A helical surface that mixes charged side chains with exposed hydrophobic ones poses a double problem: a binder must cover the nonpolar patches while giving the neighboring charges suitable partners. The bacterial lysozyme inhibitor LprI-like N-terminal domain-containing protein presents such a site, and the binder here is an antibody Fv.

Target sequence: MTAKYALAGLLLMLGQSANAQSDDEMAACVDRTNGVSEEMLDCGKVEIDKWDARLNAAYQTLLHRESGARRARLQAEQKAWLRHHLKETHRLTVDPDTGSGAFMVSQGFELDDITKRTLALERRVRDGHG

Starting Fv: VH: QVQLQESGPGLVKPSETLSLTCTVSGFSLTMHSYHWVRQAPGKGLEWLGVIDPLLETEYNTPFTSRLTISVDTSKNQFSLKLSSVTAADTAVYYCARSRPGEPLHWGQGTLVTVSS VL: EIVLTQSPDFQSVTPKEKVTITCRASQSDNIFLHWYQQKPDQSPKLLIKHVSSLESGIPSRFSGSGSGTDFTLTINSLEAEDAATYYCQQGLNLPWTFGQGTKLEIK

Predicted starting complex, target first:
Amino acid sequence: MTAKYALAGLLLMLGQSANAQSDDEMAACVDRTNGVSEEMLDCGKVEIDKWDARLNAAYQTLLHRESGARRARLQAEQKAWLRHHLKETHRLTVDPDTGSGAFMVSQGFELDDITKRTLALERRVRDGHG
Amino acid sequence: QVQLQESGPGLVKPSETLSLTCTVSGFSLTMHSYHWVRQAPGKGLEWLGVIDPLLETEYNTPFTSRLTISVDTSKNQFSLKLSSVTAADTAVYYCARSRPGEPLHWGQGTLVTVSS
Amino acid sequence: EIVLTQSPDFQSVTPKEKVTITCRASQSDNIFLHWYQQKPDQSPKLLIKHVSSLESGIPSRFSGSGSGTDFTLTINSLEAEDAATYYCQQGLNLPWTFGQGTKLEIK
């Protein structure tokens, strides 16, 4: 599991074509580091920030469409996702079994989880339903 | 990349409320906690409080009765209000943000002088 | 609350010398110990994160080490631009706390 998340966070996403330029930019960034872990983590942070911006845009779009109970449900769904996201990111960072690679593993999860959530919300934006 | 910029009055009268705003390029509700830190002239750094991605706040113990940190997502801003100020609250005030498990990324700081 | 005690409070050093600044925590910290540099009239600048990880863009003459309660910032071959105040910071527990600072002056 740990190697899978680290690889996913460092190389390429299994995302749609809309993200191909971002994936290419991350791969080029990682290639320039020649495998230096600290520099590869910096590449991942840039990528996560891009997905975070997309996530917030999609979430705000859905939020503005909704009112009453549907808006409250959307807010609760996002809060639950975020709580799990933050808890798991922390758990992986401090995992005594992972040792010095913990930040790479945690970042791999972070990138994968935010990417999946973003794509799910963007699909709801396009579908007009939620 | 991300930039944090403090704004607000540089002079506040004793007993009034110090009010500062931090504008954040690339503002995010999901991945970052937003902090206030201050530094009195010639002194060290003092952490004041945080608002986390779940919009929950934590304040340093001396400030729990006077400090409010809040967020305005429509303006990409978070704010500090410190009530009942005295000369002891004269300091450079920094806004900052952190990712989970990461250190602070700092704004430029703004000096607030409490004087009659 | 975790108290961080830095040593020394002040140090006057000759360029090219090795400088060591220590930070002692009142509770054990495993990875959430960071170092900042602050020059006059500037905001703090991150040097070292997570005890020993050098921040991107920071010269390699800076390094961090330590574990448990004892942590060290080292500057190998000090340069004039390194004159500043240095702070350690813990992010293990709220409230987050800083050491009292170590001021380096170049002679």
């Amino acid at each position: 599991m740990t190697a899978k998340y680290a690889l996913a966070g460092l190389l390429l996403m299994l995302g749609q074509s809309a993200n191909a330029q971002s994936d290419d930019e991350m791969a080029a960034c990682v290639d320039r580091t020649n495998g230096v872990s600290e520099e590869m983590l910096d590449c991942g942070k840039v990528e996560i920030d891009k997905w975070d911006a997309r996530l917030n845009a999609a979430y705000q779009t859905l939020l503005h469409r909704e009112s009453g109970a549907r808006r409250a449900r959307l807010q609760a769904e996002q809060k639950a996702w975020l709580r799990h996201h933050l808890k798991e990111t922390h758990r992986l960072t401090v995992d005594p079994d992972t040792g010095s690679g913990a930040f790479m593993v945690s970042q791999g999860f972070e990138l994968d989880d935010i990417t999946k959530r973003t794509l799910a919300l963007e699909r709801r934006v396009r579908d007009g339903h939620g | 990349q991300v930039q944090l910029q403090e704004s607000g009055p540089g002079l506040v009268k004793p007993s009034e409320t110090l009010s500062l705003t931090c504008t954040v390029s690339g503002f995010s509700l999901t991945m970052h906690s937003y902090h206030w830190v201050r530094q009195a002239p010639g002194k060290g750094l003092e952490w004041l409080g945080v608002i986390d991605p779940l919009l929950e706040t934590e304040y340093n113990t001396p400030f729990t009765s006077r400090l409010t940190i809040s967020v305005d997502t429509s303006k990409n801003q978070f704010s500090l209000k410190l009530s009942s100020v005295t000369a002891a609250d004269t300091a450079v005030y920094y806004c900052a943000r952190s990712r989970p498990g990461e250190p602070l990324h700092w704004g430029q700081g703004t000096l607030v002088t409490v004087s009659s | 609350e975790i108290v961080l005690t830095q040593s020394p409070d002040f140090q006057s050093v000759t360029p090219k010398e090795k400088v060591t600044i220590t930070c002692r925590a009142s509770q054990s910290d495993n990875i959430f110990l960071h170092w900042y540099q602050q020059k006059p009239d500037q905001s703090p600048k991150l040097l070292i994160k997570h005890v020993s990880s050098l921040e991107s863009g920071i010269p390699s003459r800076f390094s961090g080490s330590g574990s448990g309660t004892d942590f060290t910032l080292t500057i190998n071959s000090l340069e004039a631009e390194d004159a500043a105040t240095y702070y350690c910071q813990q992010g293990l527990n709220l409230p987050w706390t800083f050491g009292q600072g170590t001021k380096l002056e170049i002679k």

All structures and effects on binding are a prediction model's estimates, presumably sensible but never measured. Antibody residues carry the prefix HC or LC for the heavy or light chain, and unprefixed residues belong to the target. Numbering is sequential along each chain.

At the start, the second HC loop lies against K79, L82, R83 and L86, the third meets charged K45, D49 and E110, and the LC covers T93, V94 and F103. Each variant is built on and compared with the template, the best design so far.

## Variant 1: HC G101K

HC G101, in the third HC loop, has no side chain and makes no lasting contact with the target. Replacing it with lysine is predicted to boost binding. The new residue lies along T89 and T93, hydrogen-bonds to S106 and forms a salt bridge with E110. Lysine probably suits this spot because its hydrocarbon stem can rest on the threonines while its charged tip reaches polar partners. This variant becomes the template.

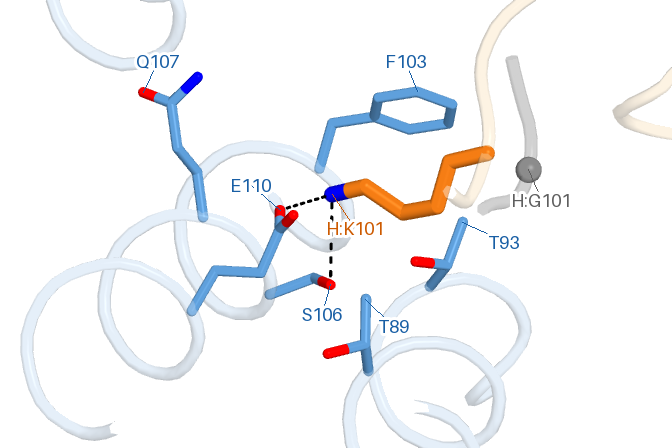
HC G101K is shown with the old residue in gray, the new one in orange, and target T89, T93, F103, S106, Q107 and E110 in blue. The close-ups each come from a single predicted structure, whose polar contacts are dashed; the discussion ignores those that don't recur across predictions.

## Variant 2: HC L54F + HC R99N

In the template, HC L54 rests against K79 and L82, and HC R99 forms a salt bridge with D49. The double edit underperforms in silico and is dropped. Phenylalanine extends the packing to R83 and L86, but the short, neutral asparagine loses hold of the target, and the bridge from LC K49 to D42 also disappears. Lost charge pairing is a plausible cause, although the larger ring may carry its own cost.

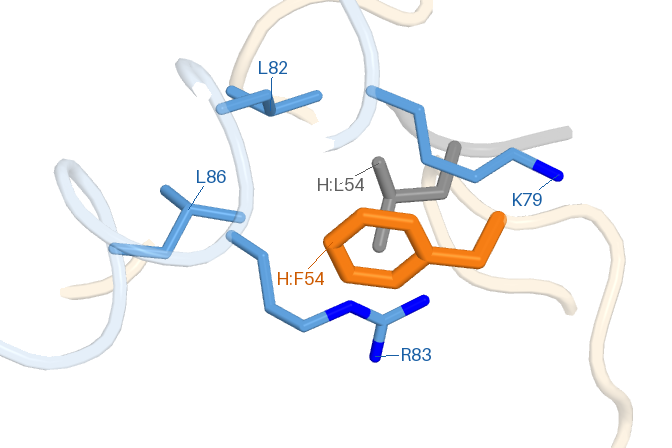
HC L54F is shown with target K79, L82, R83 and L86.

## Variant 3: HC P53L + HC E102M

HC P53 touches L82, while HC E102 lies against K45. With leucine and methionine in their places, the Fv is predicted to bind worse, so the template stands. Leucine, though larger than proline, keeps no steady contact. Methionine still touches K45 but cannot complement its charge. Either loss could account for the result.

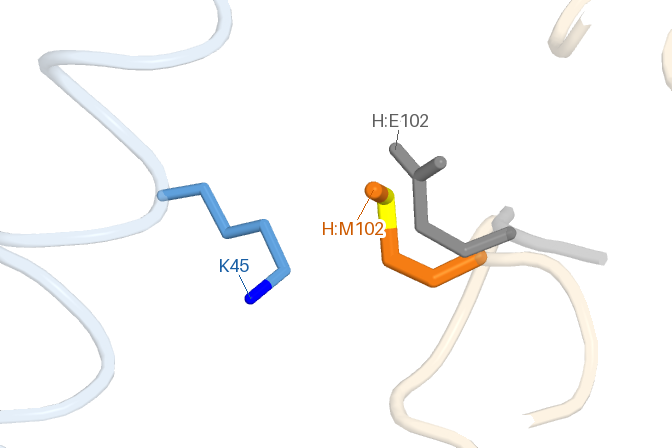
HC E102M is shown beside target K45.

## Variant 4: HC T30K + HC K101W

HC T30 contacts L55 and N56, and HC K101 engages T89, T93, S106 and E110. Editing both is predicted to diminish binding sharply, and neither edit is kept. The variant cannot be placed reliably on the target, so its contacts are unknown. Tryptophan cannot reproduce the salt bridge to E110, which suggests one cause, but the lysine at HC 30 may contribute too.

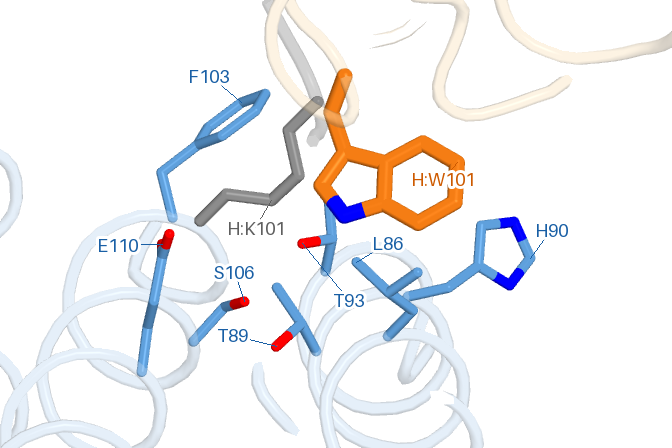
HC K101W is shown with target L86, T89, H90, T93, F103, S106 and E110.

## Variant 5: LC F32H + LC S53T

LC F32 covers T93 and V94, whereas LC S53 only grazes E38. This variant underperforms the template in silico and is set aside. Its modelled position is too uncertain to assign contacts. Histidine is more polar than phenylalanine and may match the nonpolar patch less well, but the effects of the two edits cannot be separated.

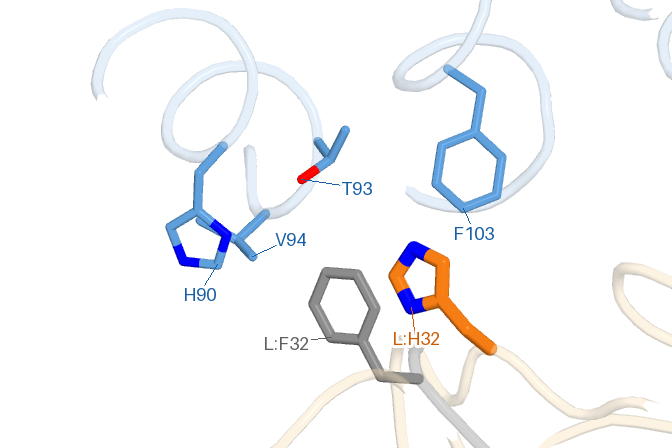
LC F32H is shown with target H90, T93, V94 and F103.

## Variant 6: HC R99K

HC R99, the partner of D49, is exchanged for another positive residue. Predicted binding is essentially unchanged, and the template keeps its arginine. Lysine preserves the salt bridge while coming close to the like charge of K45, and HC K101 gains a hydrogen bond to the backbone of F103. Positive charge seems to matter more here than the group that carries it.

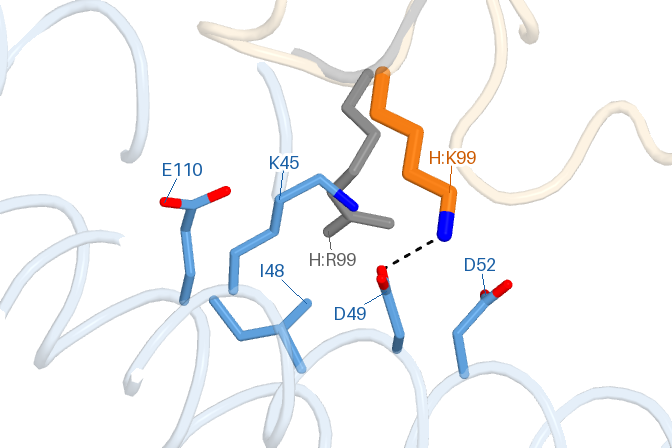
HC R99K is shown with target K45, I48, D49, D52 and E110.

## Variant 7: HC P53A + HC P100V

Two prolines meet target leucines: HC P53 touches L82, and HC P100 touches L86. Replacing both is predicted to diminish binding, so the prolines stay. Alanine loses the L82 contact, while valine maintains the one with L86. Proline also restricts the backbone, so the cost may come from looser loops as well as lost packing.

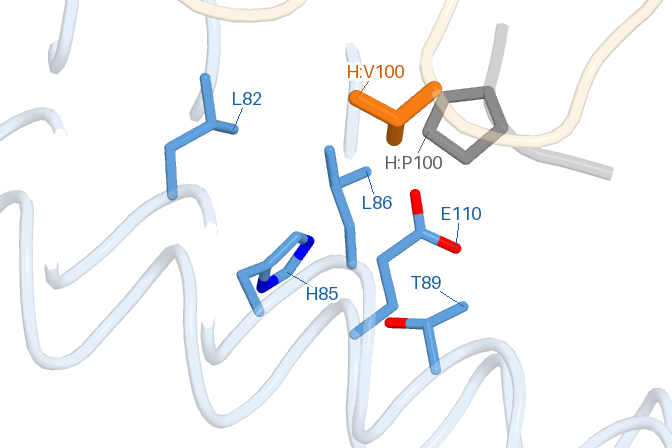
HC P100V is shown with target L82, H85, L86, T89 and E110.

## Variant 8: HC P53S + HC P100A

The same prolines, seated on L82 and L86, now give way to serine and alanine. The variant is predicted to bind worse and is discarded. No dependable binding geometry emerges, so contacts offer no explanation. The outcome is consistent with a preference for proline's rigid, nonpolar ring at one or both positions.

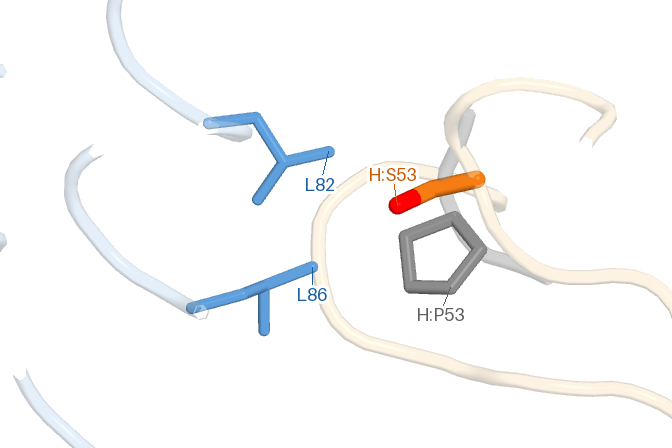
HC P53S is shown with target L82 and L86.

## Variant 9: HC E102L

HC E102 lies against K45, and here it alone is changed. The leucine variant underperforms in silico, leaving the template as it is. Leucine still touches K45, as methionine does in variant 3, so contact alone is apparently insufficient. Glutamate probably attracts the lysine even when the two are not arranged in a close salt bridge.

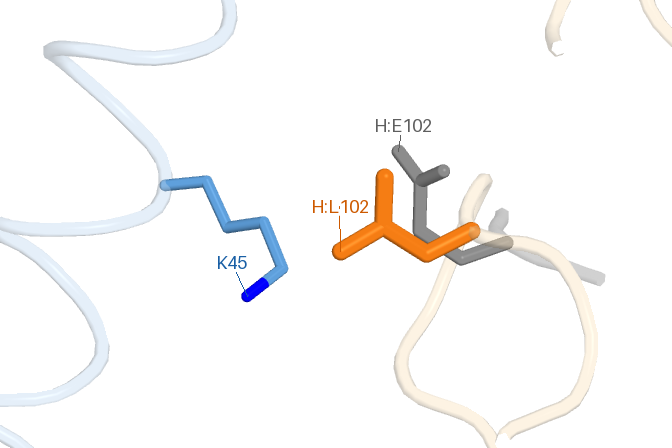
HC E102L is shown beside target K45.

## Variant 10: HC M31R + LC L92K

HC M31 sits among D52, W81, H85 and I114, while LC L92 has no regular partner on the target. Together, the edits are predicted to boost binding. Arginine trades methionine's packing for a hydrogen bond to H85 and a salt bridge with E110, and LC K92 remains without a steady contact. A second positive group at E110 is the likelier explanation, though an indirect LC contribution cannot be excluded. Both edits enter the template.

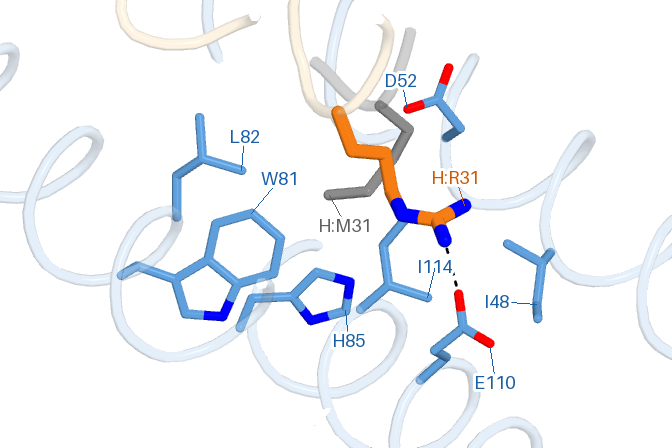
HC M31R is shown with target I48, D52, W81, L82, H85, E110 and I114.

## Variant 11: HC R99K + HC P100Q

In the new template, HC R99 bridges to D49 and lies against K45, and HC P100 touches L86. The edited Fv is predicted to bind worse and is not retained. Lysine pairs with D49 and D52, glutamine still touches L86, and HC R31 gains a bridge to D52. However, the hydrogen bonds from HC S28 to D52 and from HC R31 to H85 vanish. Removing the proline may shift the loops in a way that extra salt bridges cannot repay.

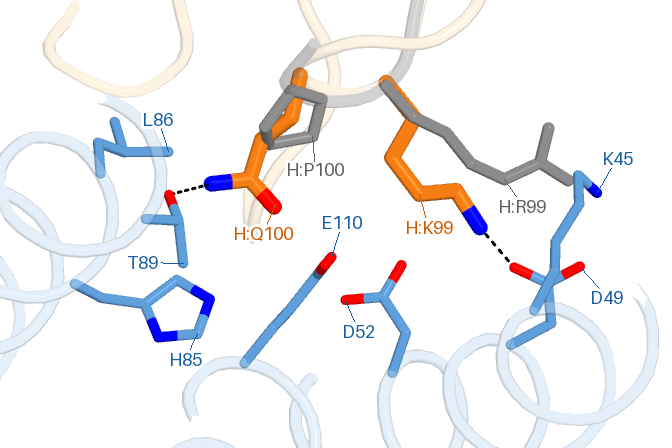
HC R99K + HC P100Q is shown with target K45, D49, D52, H85, L86, T89 and E110.

## Variant 12: HC R99K

HC R99, beside D49 and K45, now becomes lysine with HC P100 left intact. The variant is on a par with the template in silico, and arginine stays. Lysine keeps the D49 bridge and no longer touches K45. Since this edit is neutral alone, the decline in variant 11 points to HC P100Q, by itself or in combination.

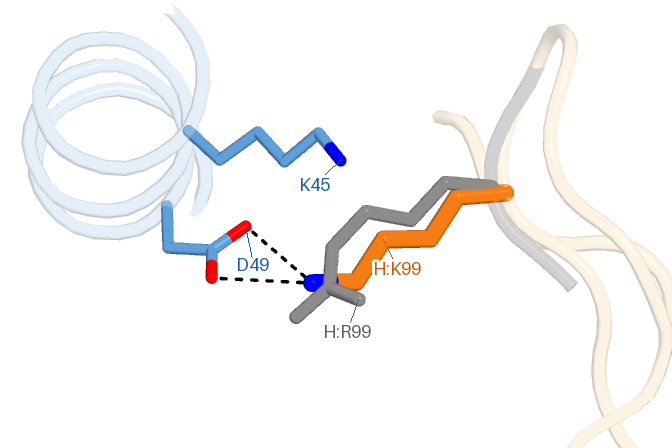
HC R99K is shown with target K45 and D49.

## Variant 13: HC P100Q + HC L104E

HC P100 rests on L86, and HC L104 makes no consistent target contact. This pair of edits is predicted to diminish binding greatly, and the template is unchanged. Glutamine moves to T89 and hydrogen-bonds to E110, while glutamate bridges to K45. Despite these and other new polar contacts, HC K101 loses its packing against T89, T93 and F103. The loop probably rearranges, and HC L104 may help support it without touching the target.

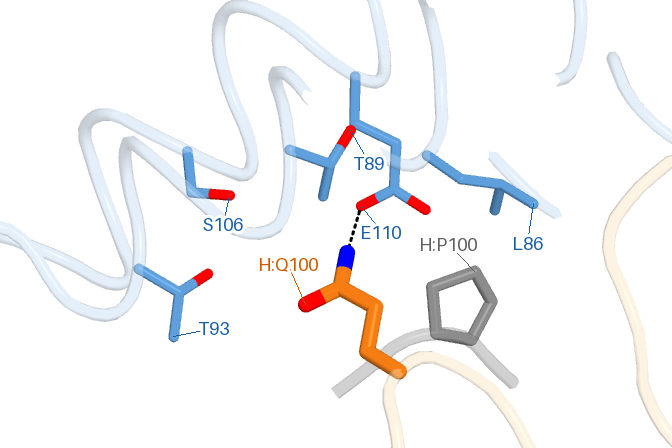
HC P100Q is shown with target L86, T89, T93, S106 and E110.

## Variant 14: HC E102Y + LC H50W

HC E102 only brushes K45 in this template, and LC H50 lies against F103. With larger aromatic residues at both positions, the variant underperforms by a wide margin in silico and is dropped. Tyrosine touches K45 and hydrogen-bonds to Q107, and tryptophan stays on F103. Elsewhere, HC S28 and HC K101 lose their hydrogen bonds to D52 and S106, respectively, and LC F32 leaves V94. The added bulk may unseat the Fv, compounding the loss of negative charge near K45.

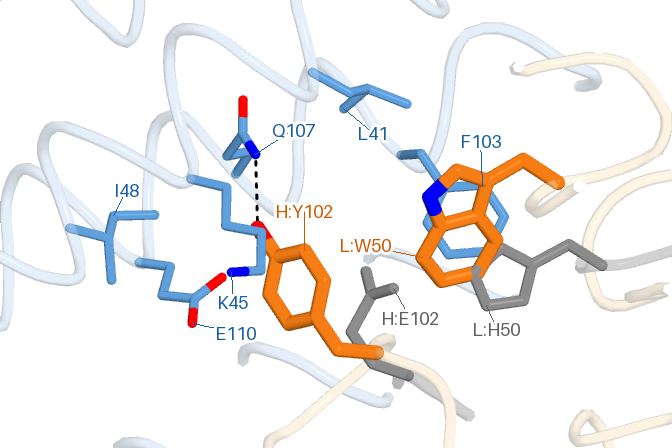
HC E102Y + LC H50W is shown with target L41, K45, I48, F103, Q107 and E110.

## Variant 15: HC S98L + LC S53T

HC S98 has no stable target contact, and LC S53 scarcely reaches E38. The variant outperforms the template in silico, and both edits are kept. Threonine now rests against E38, while leucine has no steady target partner. HC K101 gains a hydrogen bond to the F103 backbone, HC E102 settles against K45, and LC I31 reaches T93, although HC R31 loses its bond to H85 and HC K101 leaves T89. Leucine may brace the loop from within. Because LC S53T also appears in the unsuccessful variant 5 and neither edit is tested alone, the credit cannot be divided.

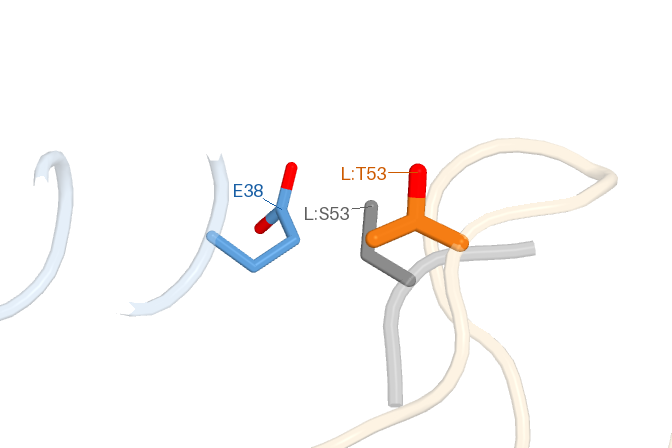
LC S53T is shown beside target E38.

## The final design

Variant 15 is the best overall, carrying HC M31R + HC S98L + HC G101K + LC S53T + LC L92K. It is predicted to bind far better than the starting Fv, with moderate confidence in the modelled interface.

Final Fv: VH: QVQLQESGPGLVKPSETLSLTCTVSGFSLTRHSYHWVRQAPGKGLEWLGVIDPLLETEYNTPFTSRLTISVDTSKNQFSLKLSSVTAADTAVYYCARLRPKEPLHWGQGTLVTVSS VL: EIVLTQSPDFQSVTPKEKVTITCRASQSDNIFLHWYQQKPDQSPKLLIKHVSTLESGIPSRFSGSGSGTDFTLTINSLEAEDAATYYCQQGKNLPWTFGQGTKLEIK

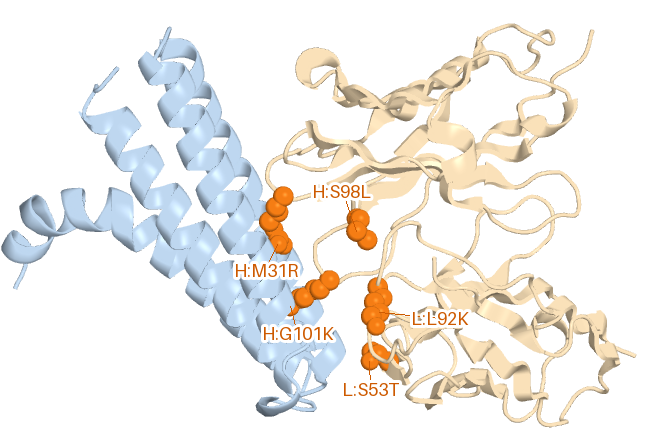
The final complex shows the target in pale blue, the binder in pale orange, and the side chains that differ from the start as orange spheres.

## What this target wants

The predictions favor long, positive side chains facing the target's central acids: lysine at HC 101 and probably arginine at HC 31 for E110, and either one at HC 99 for D49. Next to K45, they favor glutamate at HC 102 over a neutral residue.

Around these charges, the preferred design keeps proline at HC 53 and HC 100 and leucine at HC 54 against the helix bearing L82 and L86. Nonpolar LC I31 and LC F32 cover T93 and V94, and LC H50 meets F103. Leucine at HC 98 and threonine at LC 53 are favored as a pair. HC S28 and HC E56 supply polar contacts to D52 and R83, though neither is tested by an edit.

The predictions argue against removing complementary charges, replacing the loop prolines, or crowding the interface with larger aromatic rings, with the caution that much of this evidence comes from paired edits. New contacts do not by themselves improve predicted binding, especially when they disturb the fit of HC K101.